An arginine on a helix of the target sits at the centre of this site, with side chains from the binder's framework and loops gathered around it. The target is an ACT domain-containing protein from Nocardioidaceae, possibly just one domain of it, and the binder is a 121-residue nanobody.

Target sequence: MKLARYPETLAVVKLPPGAEVPAWAESSSIFSVTATATETSVVCAARSVPKKSVHQRPFTAFEVEGPLNFSLTGVLAQLLAPLAEAEISVFTLSTFDTDWILVPGDAADRAEEEWRRSGHTVEPATTTGADKK

Starting nanobody: EVQLVESGGGTVQPGGSLRLSCEVSGTIYGIAEAGWDRQAPGKQRELVATIYSSGRTNYADSVKGRFAISRDKDKNTVYLEMNNLKPEDTAVYYCDVVDLGSTTYYNPGSWGQGTQVTVSS

Computed backbone of the complex, before any changes:
Amino acid sequence: MKLARYPETLAVVKLPPGAEVPAWAESSSIFSVTATATETSVVCAARSVPKKSVHQRPFTAFEVEGPLNFSLTGVLAQLLAPLAEAEISVFTLSTFDTDWILVPGDAADRAEEEWRRSGHTVEPATTTGADKK
Amino acid sequence: EVQLVESGGGTVQPGGSLRLSCEVSGTIYGIAEAGWDRQAPGKQRELVATIYSSGRTNYADSVKGRFAISRDKDKNTVYLEMNNLKPEDTAVYYCDVVDLGSTTYYNPGSWGQGTQVTVSS
């Protein structure tokens, strides 16, 4: 598989169930909201997050080169198994076209090395998610 | 614990220039990214400039071409060069740093007091 490493660092933020999307999160080029019965989970730029909010940061984002066919199997399994063997924790999210793998900032270089050792390609992203127009 | 100290603010006339400095001290694993935010009275905090560990930069549209962020790796200092200043740039400017090794749900003590920039006739 081919992955793109993004230079922007991300945070994972926990908000109460039913929370409105905060304005500070919408400035991010990588922005995800997952609402469940028990929480609202937000992925956004690490610098946008209020320091006193319940969150974890930093994460480095890797995008799987897409678009991926919905019928494909084992994409995440192939990518996550080497990281599990190396004891690297992950936070994953999926879009219509592809999957994203977030790793702790201090594990990002190790994650690249483990993926390359497993036969995957990791290259810098050609467009940052933090650029504004 | 990371500590940030901003300096270099002041009052200038429109068209003037200032250089802001942010000294980063304390125990830090590494800087994943750094940046400057600003907040004018009665307004929300705005992200102004970011420098990533790769050296790439990003700017708010309102300051692109006029402001330049840089970092001195030897001194653990982050700078903001501000040129062609306008009255709408009047705000308190805050430095921000994201530590590579910080994975807790918040990082106490990472914010400074900010430095005031005033652009007036």

Numbering runs sequentially along each chain and follows no antibody scheme. All structures and binding effects here are computed, not measured, and may be mistaken.

That arginine, R47, starts out in salt bridges with the binder's E33, D37 and D96. Nearby, the binder's Y52 rests on target P7 and E8, and CDR3 pairs its backbone with target H55, R57 and D106. Each trial builds on the running best, and only improvements are carried forward.

## Trial 1: T104S+N107K

In CDR3, T104 grazes target H55, Q56 and R57, and N107 grazes K51. Given T104S+N107K, the binder is expected to bind no differently. S104 settles against target Q56, while K107 finds no lasting partner. Binder Y106 gains contacts and Y29 loses its own, so the small shifts may cancel.

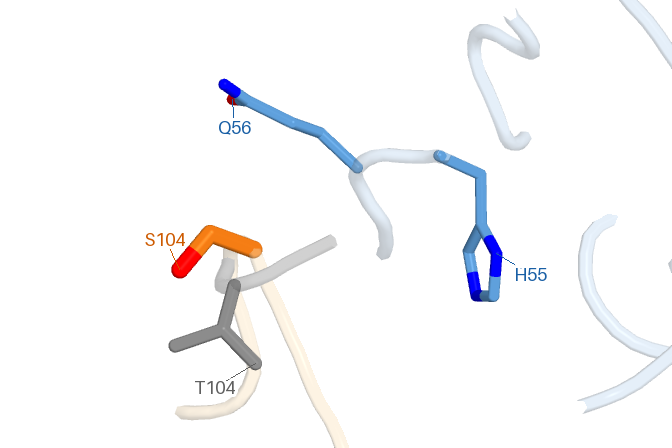
T104S beside target H55 and Q56, with the old side chain gray, the new one orange and the target residues blue. Throughout, dashed lines are the polar contacts of just the one model drawn; only those that persist from model to model count as bonds in the text.

## Trial 2: V97R

Binder V97 only brushes target R57. The thing to know about V97R is that it is predicted to weaken the interaction. The variant cannot be placed reliably, but a long, positive side chain plausibly fits poorly near a target arginine.

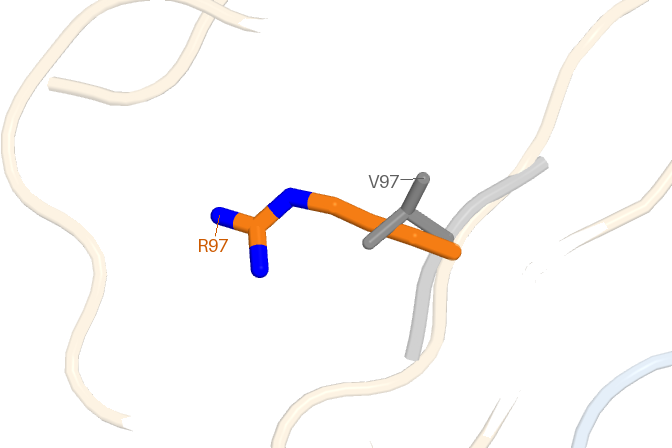
V97R laid onto the earlier design's pose, with no target residue near enough to draw.

## Trial 3: R56N

R56, in CDR2, leans on target T128. Carrying R56N, the nanobody is modelled as no different a binder from the running best. N56 lies against target P7 instead, and binder V98 slips off A46. The positive charge appears dispensable here.

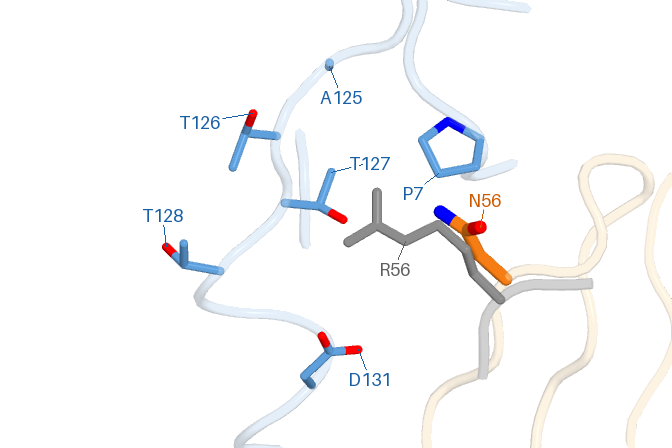
R56N with target P7, A125 to T128, and D131.

## Trial 4: D96E+N107F

Binder D96 forms salt bridges with target R47 and K51, and N107 just reaches K51. The D96E+N107F variant is predicted to perform worse than the running best. No dependable pose emerges. A longer acid may fit badly between the two basic residues, though the phenylalanine could equally be responsible.

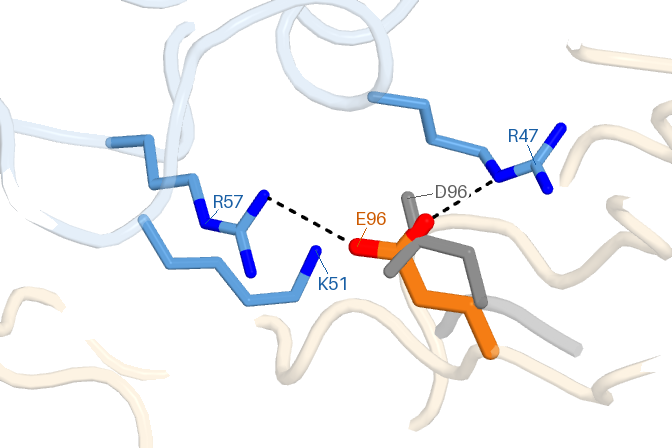
D96E with target R47, K51 and R57.

## Trial 5: E33R

E33, in CDR1, hydrogen-bonds to target T9, including its backbone, and pairs with the charge of R47. In mutant E33R, predicted binding is sharply diminished. The model offers no trustworthy arrangement, but reversing the charge presumably turns attraction to R47 into repulsion and disrupts the bonds to T9.

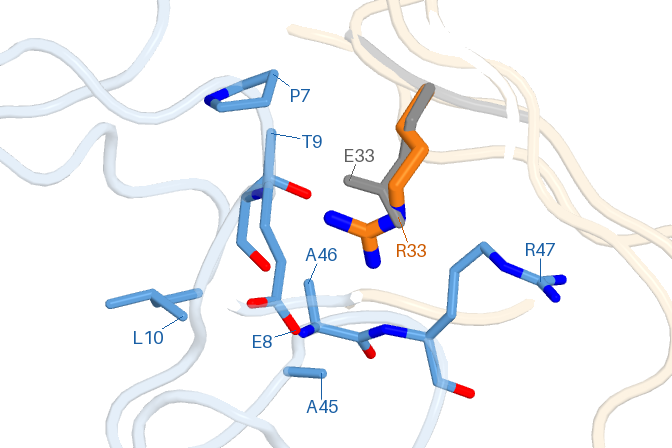
E33R laid onto the earlier design's pose, among target residues including E8, T9 and R47.

## Trial 6: L100A

L100, in CDR3, rests on target G105 and shares a backbone hydrogen bond with D106. The L100A variant is expected to keep the affinity of the running best. Alanine retains that bond, although the G105 contact goes, as does binder A49's bond to R47. The backbone seems to matter more here than the side chain.

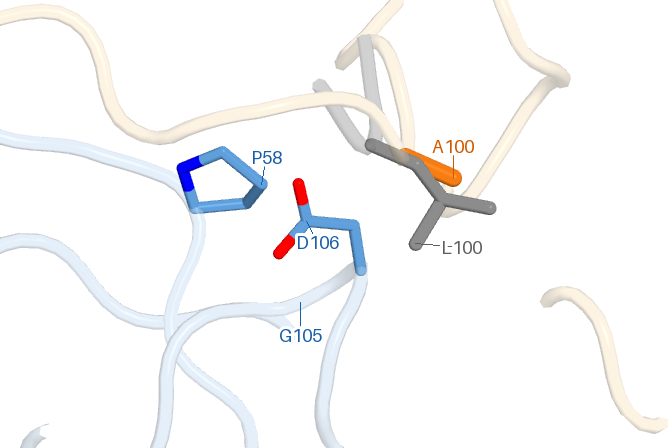
L100A with target P58, G105 and D106.

## Trial 7: P108G

P108, late in CDR3, has no persistent contact with the target. If the binder is given P108G, it is predicted to bind better, and this becomes the running best. G108 makes a backbone hydrogen bond with target K51, and binder T103 and T104 gain bonds to Q56. Replacing proline frees an amide and loosens the chain, which may let the loop settle closer.

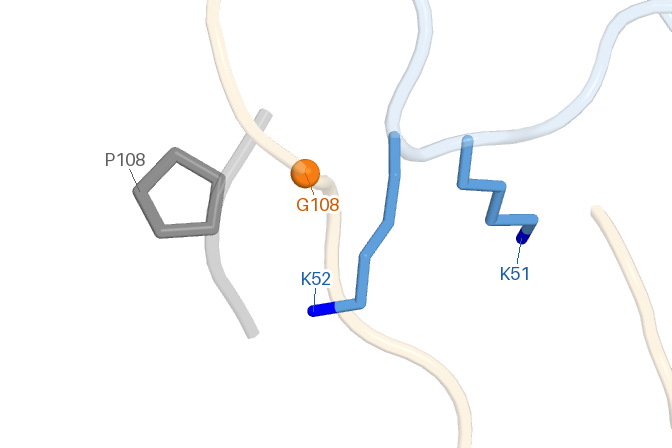
P108G near target K51 and K52, with the old binder laid onto the new pose.

## Trial 8: V98I

Binder V98 nestles among target A46, R47, R57 and P58. What V98I does, by prediction, is strengthen the interaction, so it joins P108G in the running best. Isoleucine trades P58 for T9 and keeps the other neighbours, while binder S102 loses a bond to Q56. The extra carbon probably fills this recess more completely.

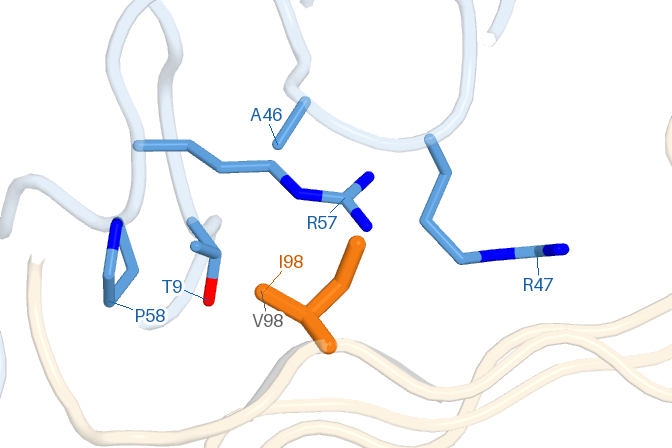
V98I among target T9, A46, R47, R57 and P58.

## Trial 9: R56K+T104I

Binder R56 now touches target P7 and bonds to the backbone of A125, while T104 bonds to target Q56. Carrying R56K+T104I, the nanobody is expected to be a weaker binder than the running best. K56 only skims A125 and T128, and I104 lies against Q56 without bonding. Either lost hydrogen bond could contribute, and this trial cannot separate them.

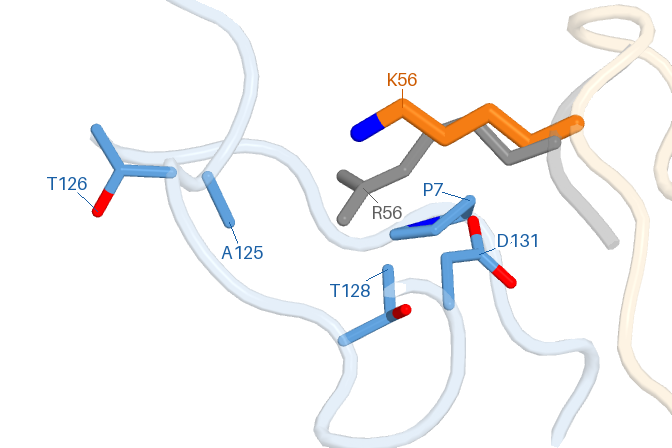
R56K with target P7, A125, T126, T128 and D131.

## Trial 10: G35V

G35, at the end of CDR1, lies just within reach of target R47. The G35V variant is computed to perform far worse than the running best. It yields no reliable pose. A branched side chain probably intrudes on the space the arginine occupies between the binder's acids.

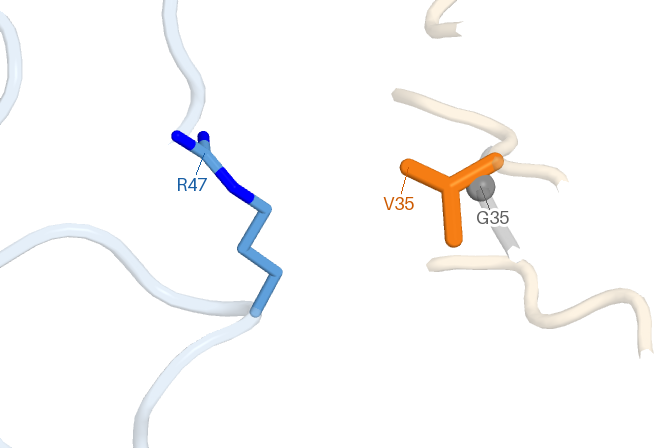
G35V beside target R47.

## Trial 11: S54D+D99Y

S54, in CDR2, grazes target P7, and D99, in CDR3, grazes P58. For mutant S54D+D99Y, modelled binding is enhanced, and both mutations are carried forward. Neither new side chain engages more than the old one, so local contacts do not explain the gain, and neither mutation can claim it alone. Elsewhere, binder Y52 and R56 reach target T128 and G101 bonds to the backbone of D106, while T103 loses its backbone bond with R57.

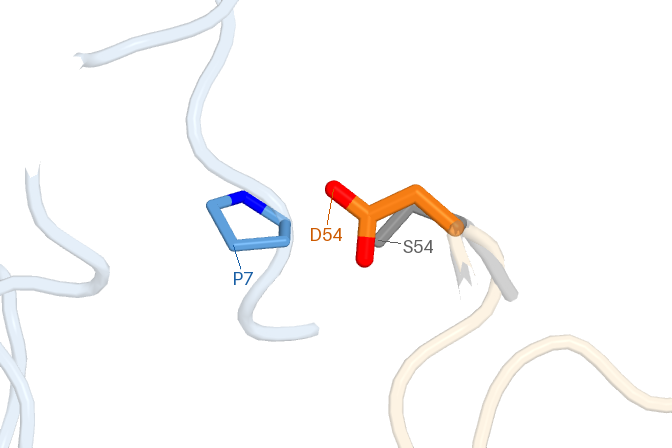
S54D beside target P7.

## Trial 12: Y52H

Binder Y52 now lies across target P7, E8 and T128. The Y52H variant is expected to lose a great deal of affinity. Its placement is too uncertain to read contacts from. The smaller, more polar ring probably cannot cover the proline and its neighbours as tyrosine does.

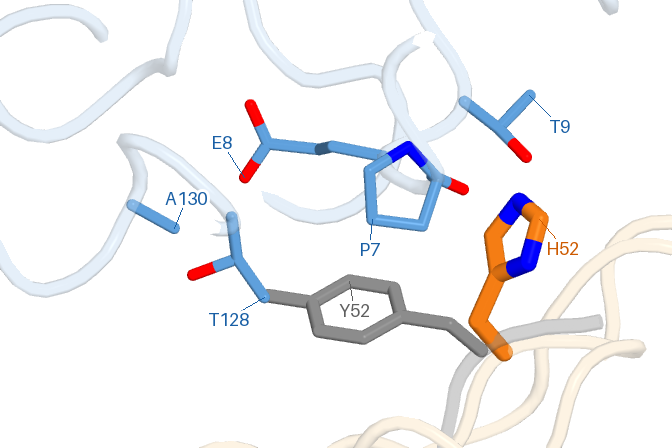
Y52H laid onto the earlier design's pose, with target P7, E8, T9, T128 and A130.

## Trial 13: V97I

Binder V97 still makes only glancing contact with target R57. Given V97I, the nanobody is predicted to bind much as before. Isoleucine is just as peripheral. Taken with V97R, this suggests a position that accepts a modest hydrophobic residue but adds little to the interface.

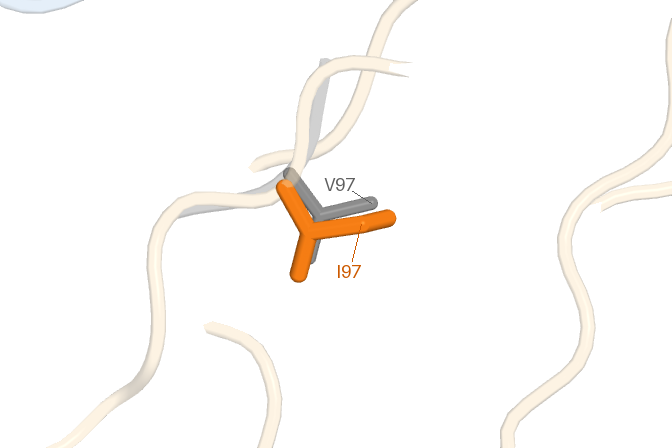
V97I, with no target residue close enough to show.

## Trial 14: Y106F

Binder Y106 lies against target H55 and R57 and pairs its backbone with H55. The predicted effect of Y106F is to weaken the interaction. F106 merely skims target K52, S53 and V54, and binder G101, S102 and T103 lose contacts with target D106 and P104. The hydroxyl may help seat the whole loop, though it has no evident bond to the target.

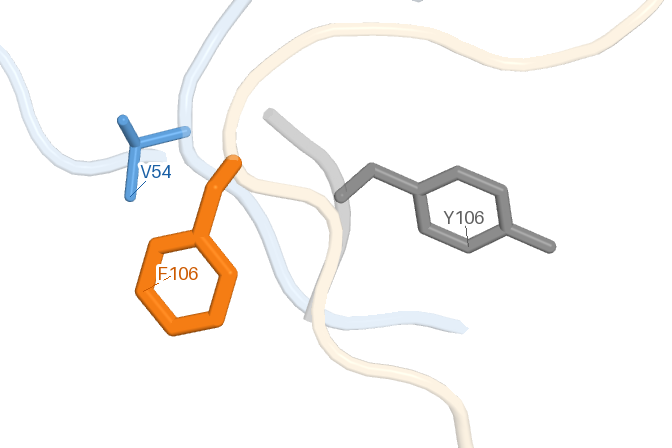
Y106F near target V54, with the old binder laid onto the new pose.

## Trial 15: N58Y+G109Y

N58, in CDR2, lightly touches target A130 and D131, as G109, in CDR3, does K51 and K52. Carrying N58Y+G109Y, the nanobody is modelled as a far weaker binder than the running best. Both tyrosines find partners: Y58 rests on A130 and D131, and Y109 meets target K51 and R57 and bonds to the backbone of R47. But binder D96 no longer packs against R47, and G101 and S102 lose their bonds to D106. The added bulk, at either site, may displace better contacts than it makes.

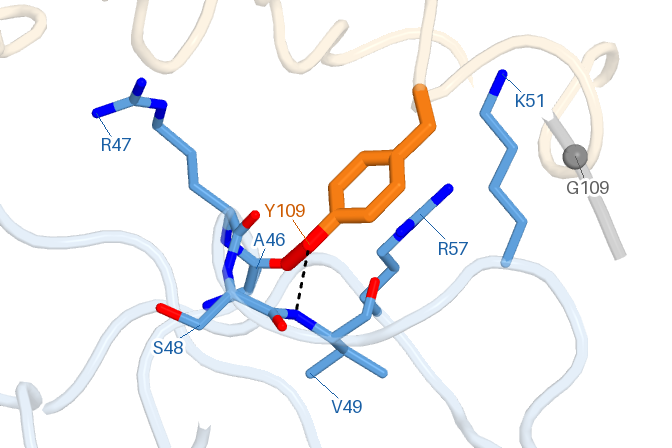
G109Y among target residues including R47, K51 and R57, with the old binder laid onto the new pose.

## Trial 16: Y105R

Y105, in CDR3, sits against target V54. In the model, the Y105R variant performs worse than the running best. R105 holds no stable contact, binder I98 leaves R57, and G101 and S102 again let go of D106. Arginine is probably a poor substitute for a ring against valine, especially along so basic a stretch of target.

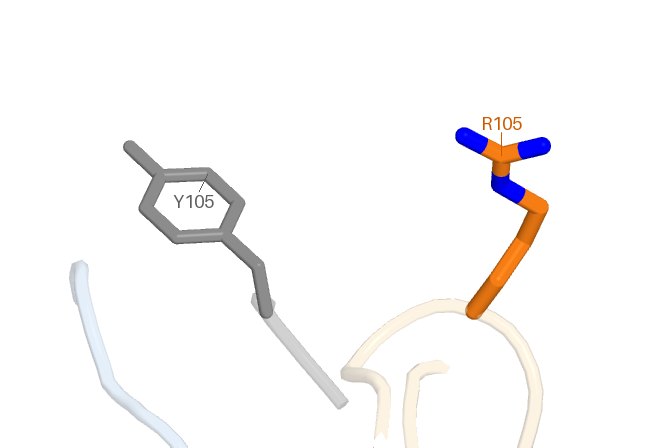
Y105R with the old binder laid onto the new pose and no target residue in drawing range.

## Trial 17: G35N

Binder G35, having no side chain, scarcely meets target R47. In mutant G35N, computed binding is greatly diminished. Asparagine does press against R47, but the arginine loses its packing with binder E33, its salt bridge with D37 and its bond to the backbone of A49. Polar asparagine and nonpolar valine fare alike, which points to lack of room.

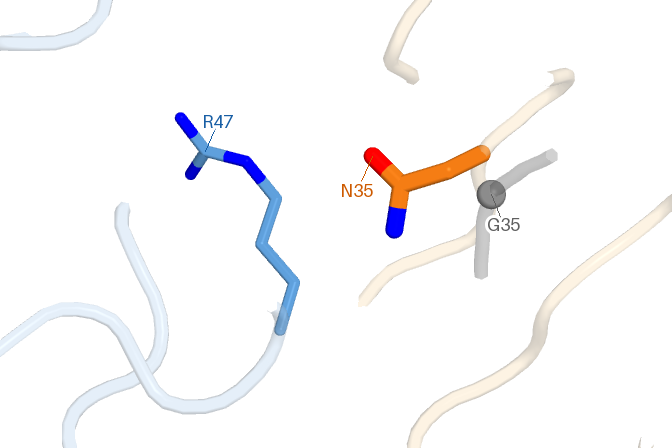
G35N beside target R47.

## Trial 18: T104I

Binder T104 now pairs its backbone with target R57. The T104I variant is predicted to keep the affinity of the running best. I104 leans on Q56 instead, perhaps offsetting the loss of G101's bond to target D106 and T103's contact with P104. This hints that R56K, or the combination, caused the drop in trial 9, although the background has since changed.

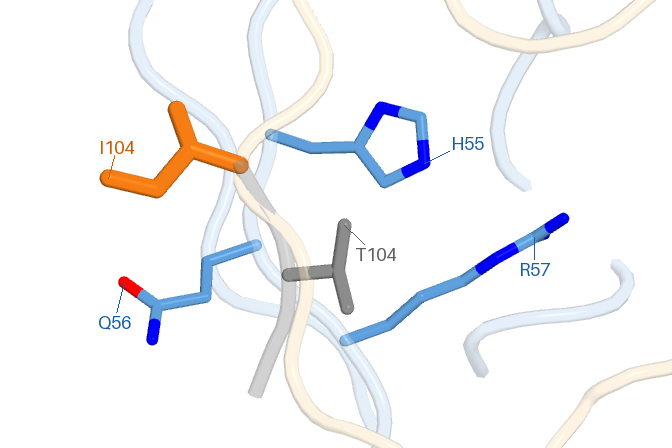
T104I with target H55, Q56 and R57.

## What this target wants

The overall best carries S54D+V98I+D99Y+P108G. It is predicted to bind far better than the start, with moderate confidence in the modelled interface.

Final sequence: EVQLVESGGGTVQPGGSLRLSCEVSGTIYGIAEAGWDRQAPGKQRELVATIYSDGRTNYADSVKGRFAISRDKDKNTVYLEMNNLKPEDTAVYYCDVIYLGSTTYYNGGSWGQGTQVTVSS

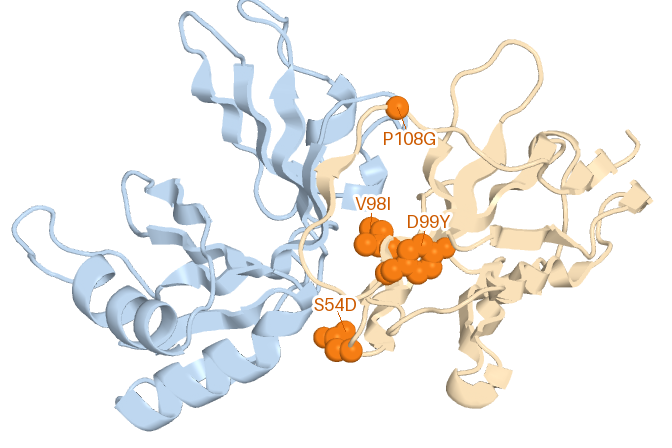
The whole final complex, with the target pale blue, the binder pale orange and the side chains that differ from the start as orange spheres.

The predictions favor a roomy, acidic pocket for target R47. The binder's D37 and D96 supply salt bridges, E33 lies alongside while bonding to target T9, and glycine at 35 leaves the space open. Next to the pocket they prefer isoleucine to valine at 98. They also favor tyrosines at binder positions 52, 105 and 106, lying respectively on the target's P7 loop, V54, and H55 and R57.

CDR3 appears to work largely through its backbone, with glycine preferred to proline at 108 and some side-chain freedom at 100 and 104. Binder D54 and Y99 are supported only as a pair. The changes the predictions disfavor are added bulk at 35, arginine at 33, 97 or 105, and trimming the tyrosine at 52 or 106. New contacts seem to be a poor bargain when they disturb those already holding target R47.